User: The target is a helix-turn-helix transcriptional regulator from Elizabethkingia, possibly just one domain of it. Where does this antibody Fv sit on it?

Target: MSIKDRYISLRDEKGVTNYVVSDNTGIQSSSLGRLEKGQVKHPSEKTIAALAKFFDVNEDWLRTGNGEKRDDMKKSDLYKIVYAATMDALRDFNKDRIKDKTK

Starting Fv: VH: QVQLVQSGAEVKKPGSSVKVSCKASGYTSTKYQMSWVRQAPGQGLEWIGGIRHLTDTINYNAKFQGRVTITVDKSTTTAYMELSSLRSEDTAVYFCARRDVYGKDDIEQVWGQGTTVTVSS VL: DIQMTQSPSSLSASVGDRVTITCKASQSIDNHLAWYQQKPGKAPKFLIYAANTLQSGVPDRFSGSGSGTDFTLTISSLQPEDFATYFCQQQYSGPYTFGQGTKLEIK

In silico complex, binder last:
Amino acid sequence: MSIKDRYISLRDEKGVTNYVVSDNTGIQSSSLGRLEKGQVKHPSEKTIAALAKFFDVNEDWLRTGNGEKRDDMKKSDLYKIVYAATMDALRDFNKDRIKDKTK
Amino acid sequence: QVQLVQSGAEVKKPGSSVKVSCKASGYTSTKYQMSWVRQAPGQGLEWIGGIRHLTDTINYNAKFQGRVTITVDKSTTTAYMELSSLRSEDTAVYFCARRDVYGKDDIEQVWGQGTTVTVSS
Amino acid sequence: DIQMTQSPSSLSASVGDRVTITCKASQSIDNHLAWYQQKPGKAPKFLIYAANTLQSGVPDRFSGSGSGTDFTLTISSLQPEDFATYFCQQQYSGPYTFGQGTKLEIK
Repeated sequence: MSIKDRYISLRDEKGVTNYVVSDNTGIQSSSLGRLEKGQVKHPSEKTIAALAKFFDVNEDWLRTGNGEKRDDMKKSDLYKIVYAATMDALRDFNKDRIKDKTK
Repeated sequence: QVQLVQSGAEVKKPGSSVKVSCKASGYTSTKYQMSWVRQAPGQGLEWIGGIRHLTDTINYNAKFQGRVTITVDKSTTTAYMELSSLRSEDTAVYFCARRDVYGKDDIEQVWGQGTTVTVSS
Repeated sequence: DIQMTQSPSSLSASVGDRVTITCKASQSIDNHLAWYQQKPGKAPKFLIYAANTLQSGVPDRFSGSGSGTDFTLTISSLQPEDFATYFCQQQYSGPYTFGQGTKLEIK
């Protein structure tokens, strides 16, 4: 499994576009385009670090495919993830209410 | 939705410094960007600099020649912009703007109310 | 730095008109373009990102198009509350520069 395959898999898992990845990481979308086309075999360490943070994966796994994709979650980390997902759902609900008011 | 409240208006003398605050309230994410933008009287918008919280990177517009410092106090959810060696040309309204990613692809950007900084003798 | 040039600098239109504002980048910015609305004495309001995606709560009479260097903001049926100055901003490469603005006056 190449790094382009790992990137595409992560992007699809998260359900985001290259634009969203670019906006959050500062990596230019043209660079992400080259990555997904297999035109970049060895992305910079800055790129690897930023992508690993965005997708919540280990850098070594992203870089090489070796090791754990993600570490085992602690109970406190699971609580944080559930909280963030809950707040995102509430945000989506309020977005529908705001949209209705602007019409 | 996130709301941004900025510190009050400032009147400064040339050569001094100003530090503008921008406090975020409401739901906040760890995957956000904060920007500082100014608008001189009757003029357009000028990007000063910003921070990408995900990567802890700070970028500045070189025009300010190292006179600007952007910081964030995570414990109070407050961003700061300090501009030193003030000149009369620095008279402007200073805005903070925050961009958050919610859910899968919902990007939202909100602005503070602005802080008027007047630099005069 | 990437320079952003808006056209026209100002225009007058009537309620119900279709209005088009253009923005040209000095080099390709892919689709990394945002549009803002600013009323006198107020902070800018974020309208569009990624050239054509409306922020939640923006009326659907606003639309954006373009990629690369040439971009357009369209208001399909102008309303009285649309009287404002409109700015584009490239979000491709720092410094993230703005166009000079387009003042829209309603006749």

Advisor: On a mostly helical surface spanning target Tyr19 to Ser30, Ala50 to Phe54, and Met87 to Lys95. The structures and binding effects here may be credible, but all are computed rather than measured. Numbering runs sequentially along each chain, and binder residues are marked VH or VL.

User: What does VH R99Y do?

Advisor: VH Arg99, in CDR-H3, forms a salt bridge with target Asp23. The candidate scores far below the starting design, which remains the baseline. No reliable pose emerges, plausibly because neutral tyrosine cannot replace the charge pairing.

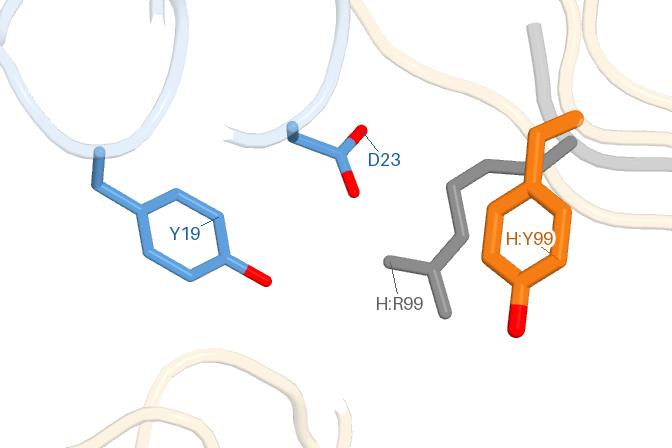
VH R99Y overlaid on the baseline pose near target Tyr19 and Asp23, with the old side chain gray, the new one orange and target residues blue. Throughout, dashed lines are the polar contacts of just the one model drawn; some don't hold up in repeat predictions, and the text doesn't count them.

User: And VL N31Y?

Advisor: VL Asn31, in CDR-L1, only grazes target Tyr19. Predicted binding is weaker, so asparagine stays. The ring may be too bulky, but the pose is too uncertain to tell.

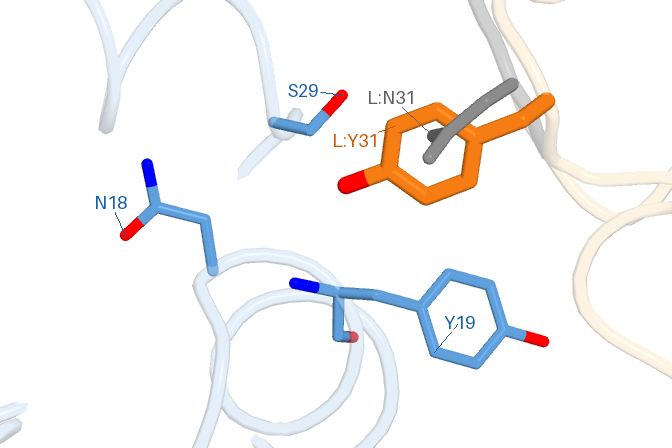
VL N31Y near target Asn18, Tyr19 and Ser29.

User: What about VH V101H?

Advisor: VH Val101, in CDR-H3, lightly brushes target Val20, Asp23 and Asn24. The substitution brings a large predicted gain and enters the baseline. Histidine rests against those residues and hydrogen-bonds to Asp23 and Asn24, although VH Leu54 leaves target Thr25. Its longer, polar side chain probably satisfies groups that valine cannot.

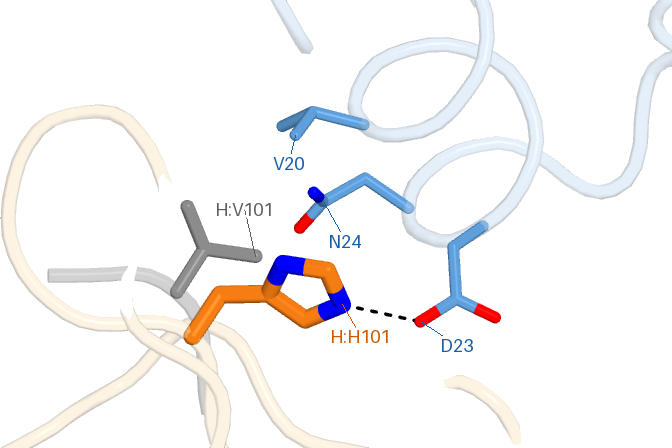
VH V101H beside target Val20, Asp23 and Asn24.

User: How does VL G94D fare?

Advisor: VL Gly94, in CDR-L3, has no consistent contact with the target. Predicted binding is essentially unchanged, and glycine stays. Aspartate finds no partner either, which likely explains the indifference.

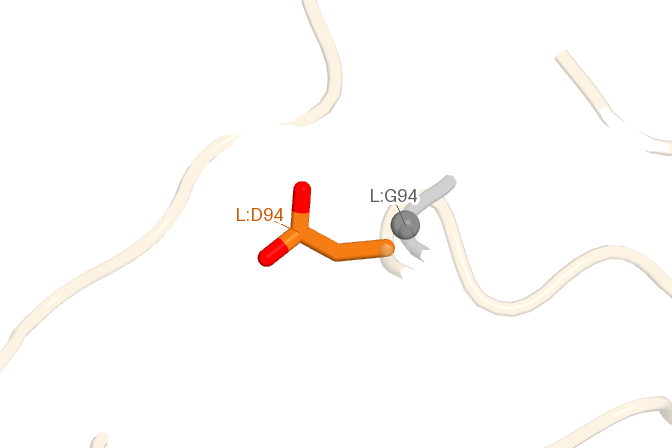
VL G94D, with no target residue close enough to draw.

User: What if VH H101S, VH D105Y and VL A50M come together?

Advisor: VH His101 hydrogen-bonds to target Asp23 and Asn24, VH Asp105 pairs with target Lys95, and VL Ala50, in CDR-L2, lies against target Tyr19. The result is a large predicted loss, so none is kept. There is no dependable pose. Lost polar contacts or crowding could be responsible, but the effects cannot be separated.

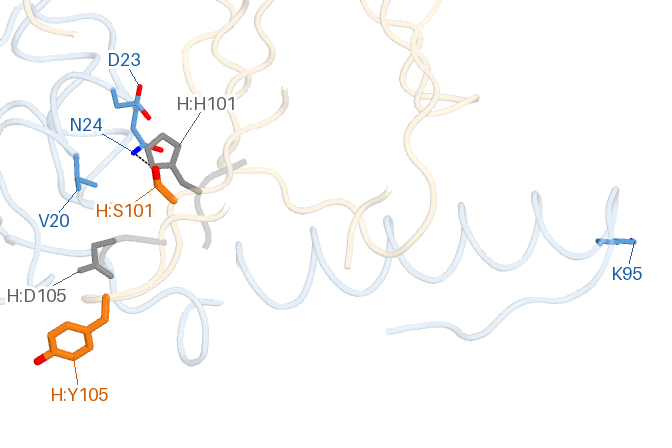
VH H101S and D105Y near target Val20, Asp23, Asn24 and Lys95.

User: And VH G103K and D106E with VL H32Y?

Advisor: In CDR-H3, the VH Gly103 backbone hydrogen-bonds to target Asp88, and VH Asp106 pairs with target Arg91. VL His32, in CDR-L1, touches target Tyr19 and hydrogen-bonds to Ser29. This candidate scores far below the baseline and is dropped. Its placement is uncertain; every side chain grows, so crowding is one possibility.

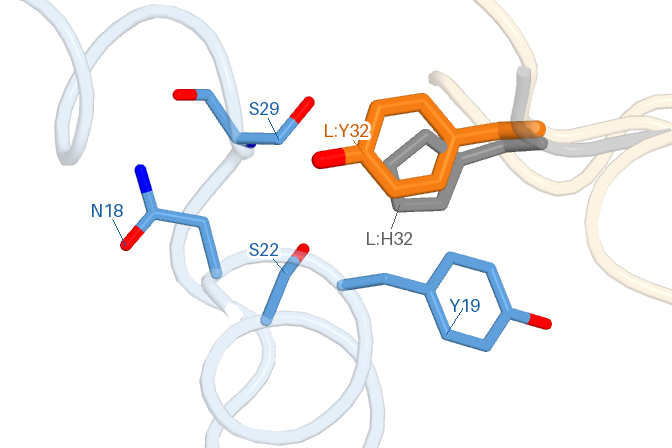
VL H32Y overlaid on the baseline pose near target Asn18, Tyr19, Ser22 and Ser29.

User: What happens with VL S93D?

Advisor: VL Ser93, in CDR-L3, scarcely reaches target Gln28. The substitution is predicted to strengthen binding and is carried forward. Aspartate contacts Gln28 and hydrogen-bonds to target Ser30 and the backbone of Ser29 and Ser30. A carboxylate suits such hydroxyl and amide donors, which probably outweighs the hydrogen bonds that VL Asp30 and VL Tyr92 lose to these serines.

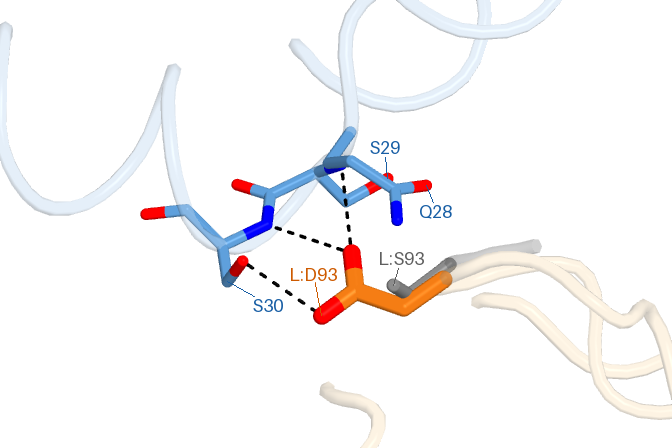
VL S93D near target Gln28, Ser29 and Ser30, with the earlier binder overlaid on the candidate's pose.

User: How about VH T28N, R99L and H101N?

Advisor: VH Thr28, in CDR-H1, skims target Met87, while VH Arg99 and VH His101 both engage target Asp23. Predicted binding is far weaker, and the baseline stands. No trustworthy pose results. Disruption around Asp23 is a likely cause, though no single substitution can be blamed.

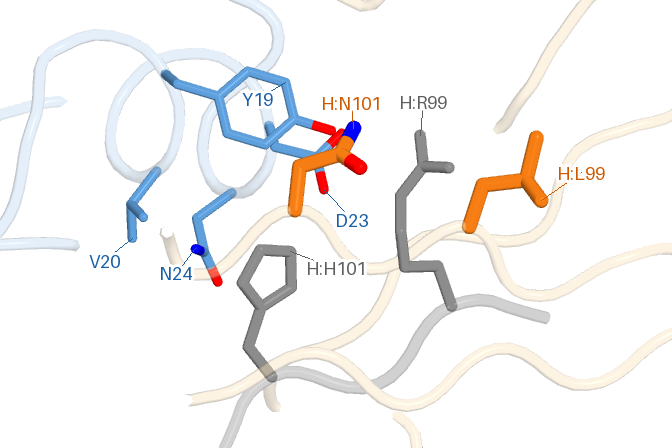
VH H101N and R99L overlaid on the baseline pose near target Tyr19, Val20, Asp23 and Asn24.

User: What does VH R99Y do on the present baseline?

Advisor: VH Arg99 still pairs with target Asp23. Again there is a large predicted loss, so arginine stays. The pose is unresolved, suggesting that VH His101 cannot compensate for the missing salt bridge.

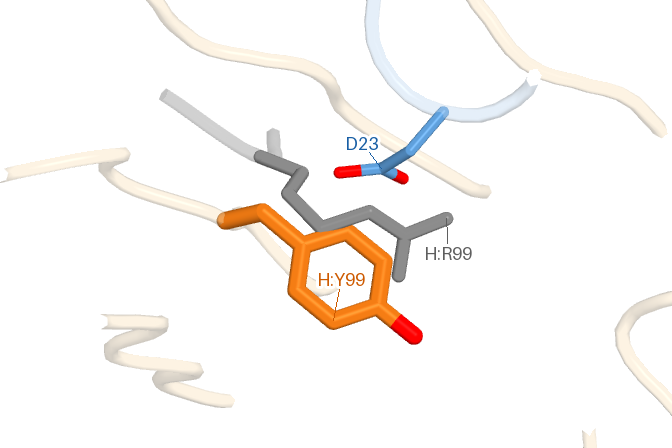
VH R99Y beside target Asp23.

User: And VH I107Y?

Advisor: VH Ile107, in CDR-H3, sits against target Tyr19. The candidate scores far below the baseline and is set aside. Tyrosine reaches target Tyr19, Val20 and Asp23, hydrogen-bonding to the last. However, VH His101 loses its packing against Asp23, and VH Gly103 its bond to target Asp88. The larger ring may unsettle its own loop, so added contacts need not help.

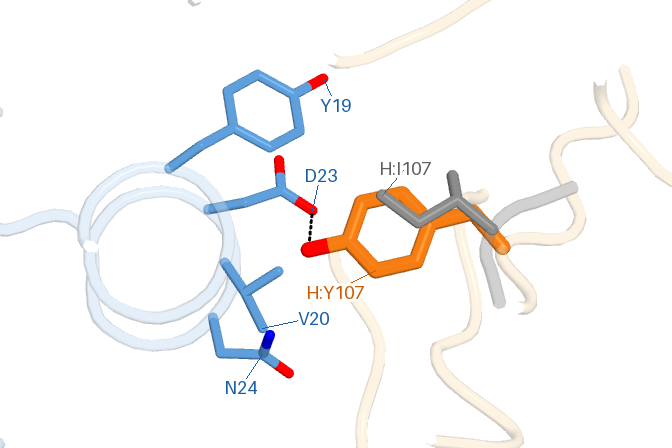
VH I107Y near target Tyr19, Val20, Asp23 and Asn24.

User: What about VH T57V?

Advisor: VH Thr57, in CDR-H2, hydrogen-bonds to the backbone of target Thr25. The candidate scores about level with the baseline and is not adopted. Valine lacks the hydroxyl but leans on target Gly26, apparently an even trade.

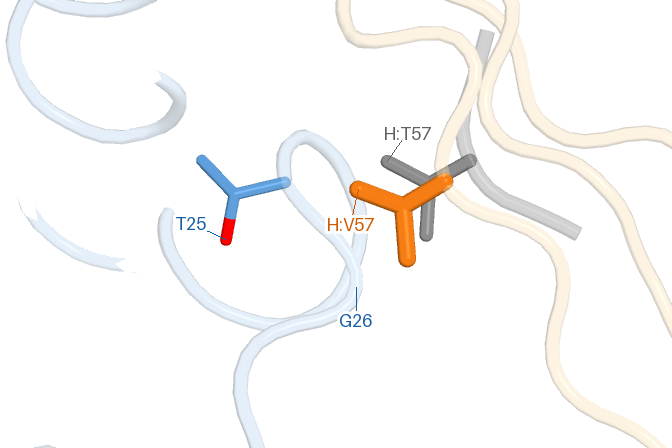
VH T57V beside target Thr25 and Gly26.

User: How does VH R52Y compare?

Advisor: VH Arg52, in CDR-H2, hydrogen-bonds to the backbone of target Asp23 and lies along Asn24 to Gly26. Predicted binding is about the same, so arginine remains. Tyrosine covers target Asp23 to Gly26 without that bond, suggesting that this position needs no positive charge.

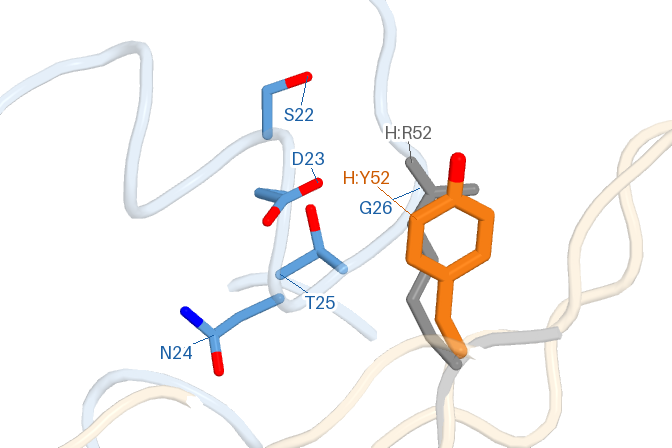
VH R52Y along target Ser22 to Gly26.

User: What about VH R52W and T57I with VL H32T?

Advisor: VH Arg52 and VH Thr57 bond to the target backbone as just described, while VL His32 touches target Tyr19 and hydrogen-bonds to Ser29. The combination scores above the baseline and replaces it. VH Trp52 keeps the backbone bond to target Asp23 and covers Thr25 and Gly26. VH Ile57 reaches target Gly26, Ile27 and Lys46, and VL Thr32 retains only the Tyr19 contact. Better nonpolar coverage of the target loop may explain the gain, but the credit belongs to the set.

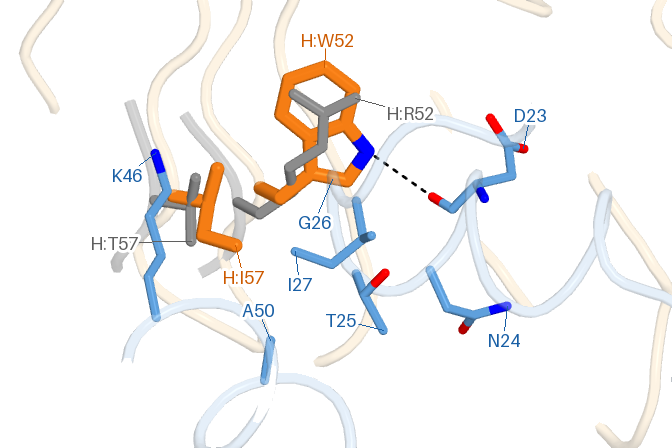
VH R52W and T57I near target Asp23 to Ile27, Lys46 and Ala50.

User: And VH D106N?

Advisor: VH Asp106 now forms a salt bridge with target Lys95. Predicted binding hardly changes, and aspartate stays. Asparagine makes no lasting contact, so that bridge seems to contribute little, as is common for exposed charge pairs.

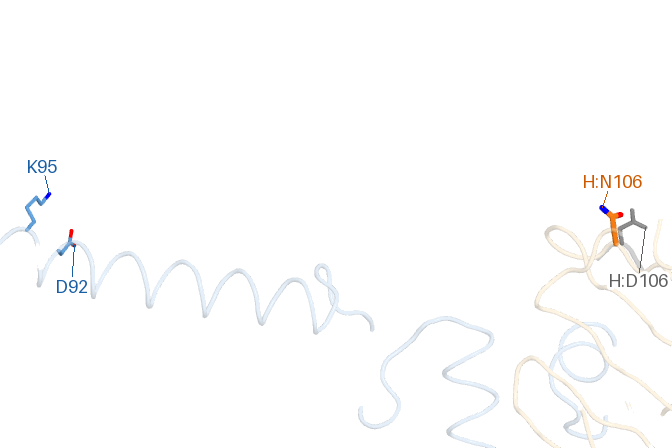
VH D106N near target Asp92 and Lys95.

User: What does VH T55Q do?

Advisor: VH Thr55, in CDR-H2, touches target Thr25 and Ala50 and hydrogen-bonds to the Thr25 backbone. The substitution is predicted to weaken binding and is dropped. Glutamine keeps the packing but loses the bond. VH Leu54 and VH Ile57 also shed contacts, although VH Asp56 gains a salt bridge to target Lys53. Compact threonine probably seats this loop better.

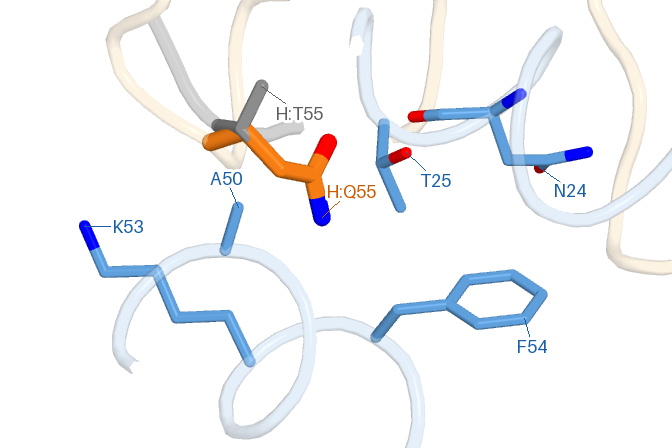
VH T55Q near target Asn24, Thr25, Ala50, Lys53 and Phe54.

User: And VH L54F?

Advisor: VH Leu54, in CDR-H2, rests on target Phe54, and its backbone hydrogen-bonds to target Lys53. There is no clear predicted gain or loss, so leucine stays. Phenylalanine keeps those contacts and adds packing against Lys53, perhaps offset by hydrogen bonds lost at VH Arg99 and VH His101.

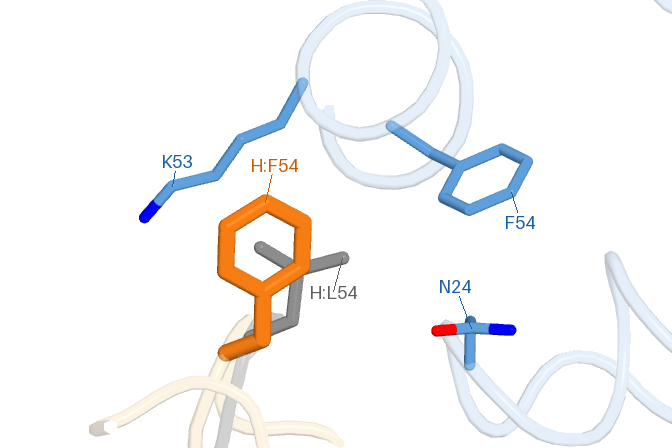
VH L54F near target Asn24, Lys53 and Phe54, with the earlier binder overlaid on the candidate's pose.

User: Which design comes out best overall?

Advisor: The one carrying VH R52W, T57I and V101H with VL H32T and S93D. It scores far above the start, and its interface is confidently predicted.

Final Fv: VH: QVQLVQSGAEVKKPGSSVKVSCKASGYTSTKYQMSWVRQAPGQGLEWIGGIWHLTDIINYNAKFQGRVTITVDKSTTTAYMELSSLRSEDTAVYFCARRDHYGKDDIEQVWGQGTTVTVSS VL: DIQMTQSPSSLSASVGDRVTITCKASQSIDNTLAWYQQKPGKAPKFLIYAANTLQSGVPDRFSGSGSGTDFTLTISSLQPEDFATYFCQQQYDGPYTFGQGTKLEIK

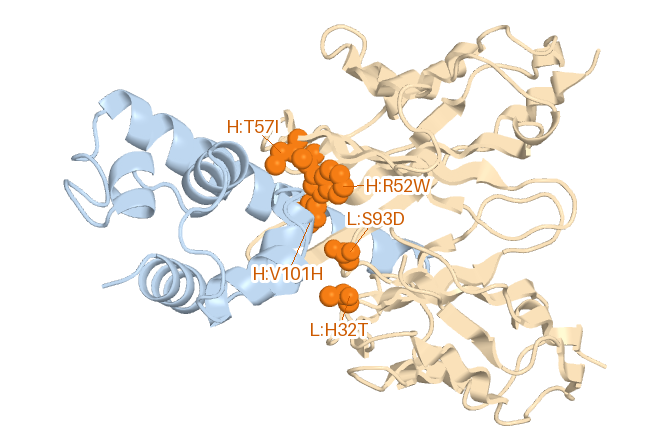
The whole final complex, with the target pale blue, the binder pale orange and side chains that differ from the start as orange spheres.

User: So what does this target want from a binder?

Advisor: The predictions favor a polar core around target Asp23, with arginine at VH 99 for the salt bridge and histidine at VH 101 for hydrogen bonding. They also favor aspartate at VL 93, accepting hydrogen bonds around target Ser30.

Over target Thr25 to Ile27, they favor a small hydrogen-bonding threonine at VH 55, flanked by tryptophan at VH 52 and isoleucine at VH 57, though that pair is supported only together with threonine at VL 32. Target Tyr19 is surrounded by VH Ile107 and VL Thr32, Tyr49, Ala50 and Gln91.

The predictions argue against removing VH Arg99, putting glutamine at VH 55, or adding bulk around target Tyr19, where tyrosine at either VH 107 or VL 31 gives a predicted loss. VH 54, VH 106 and VL 94 appear more forgiving, at least for the substitutions tried.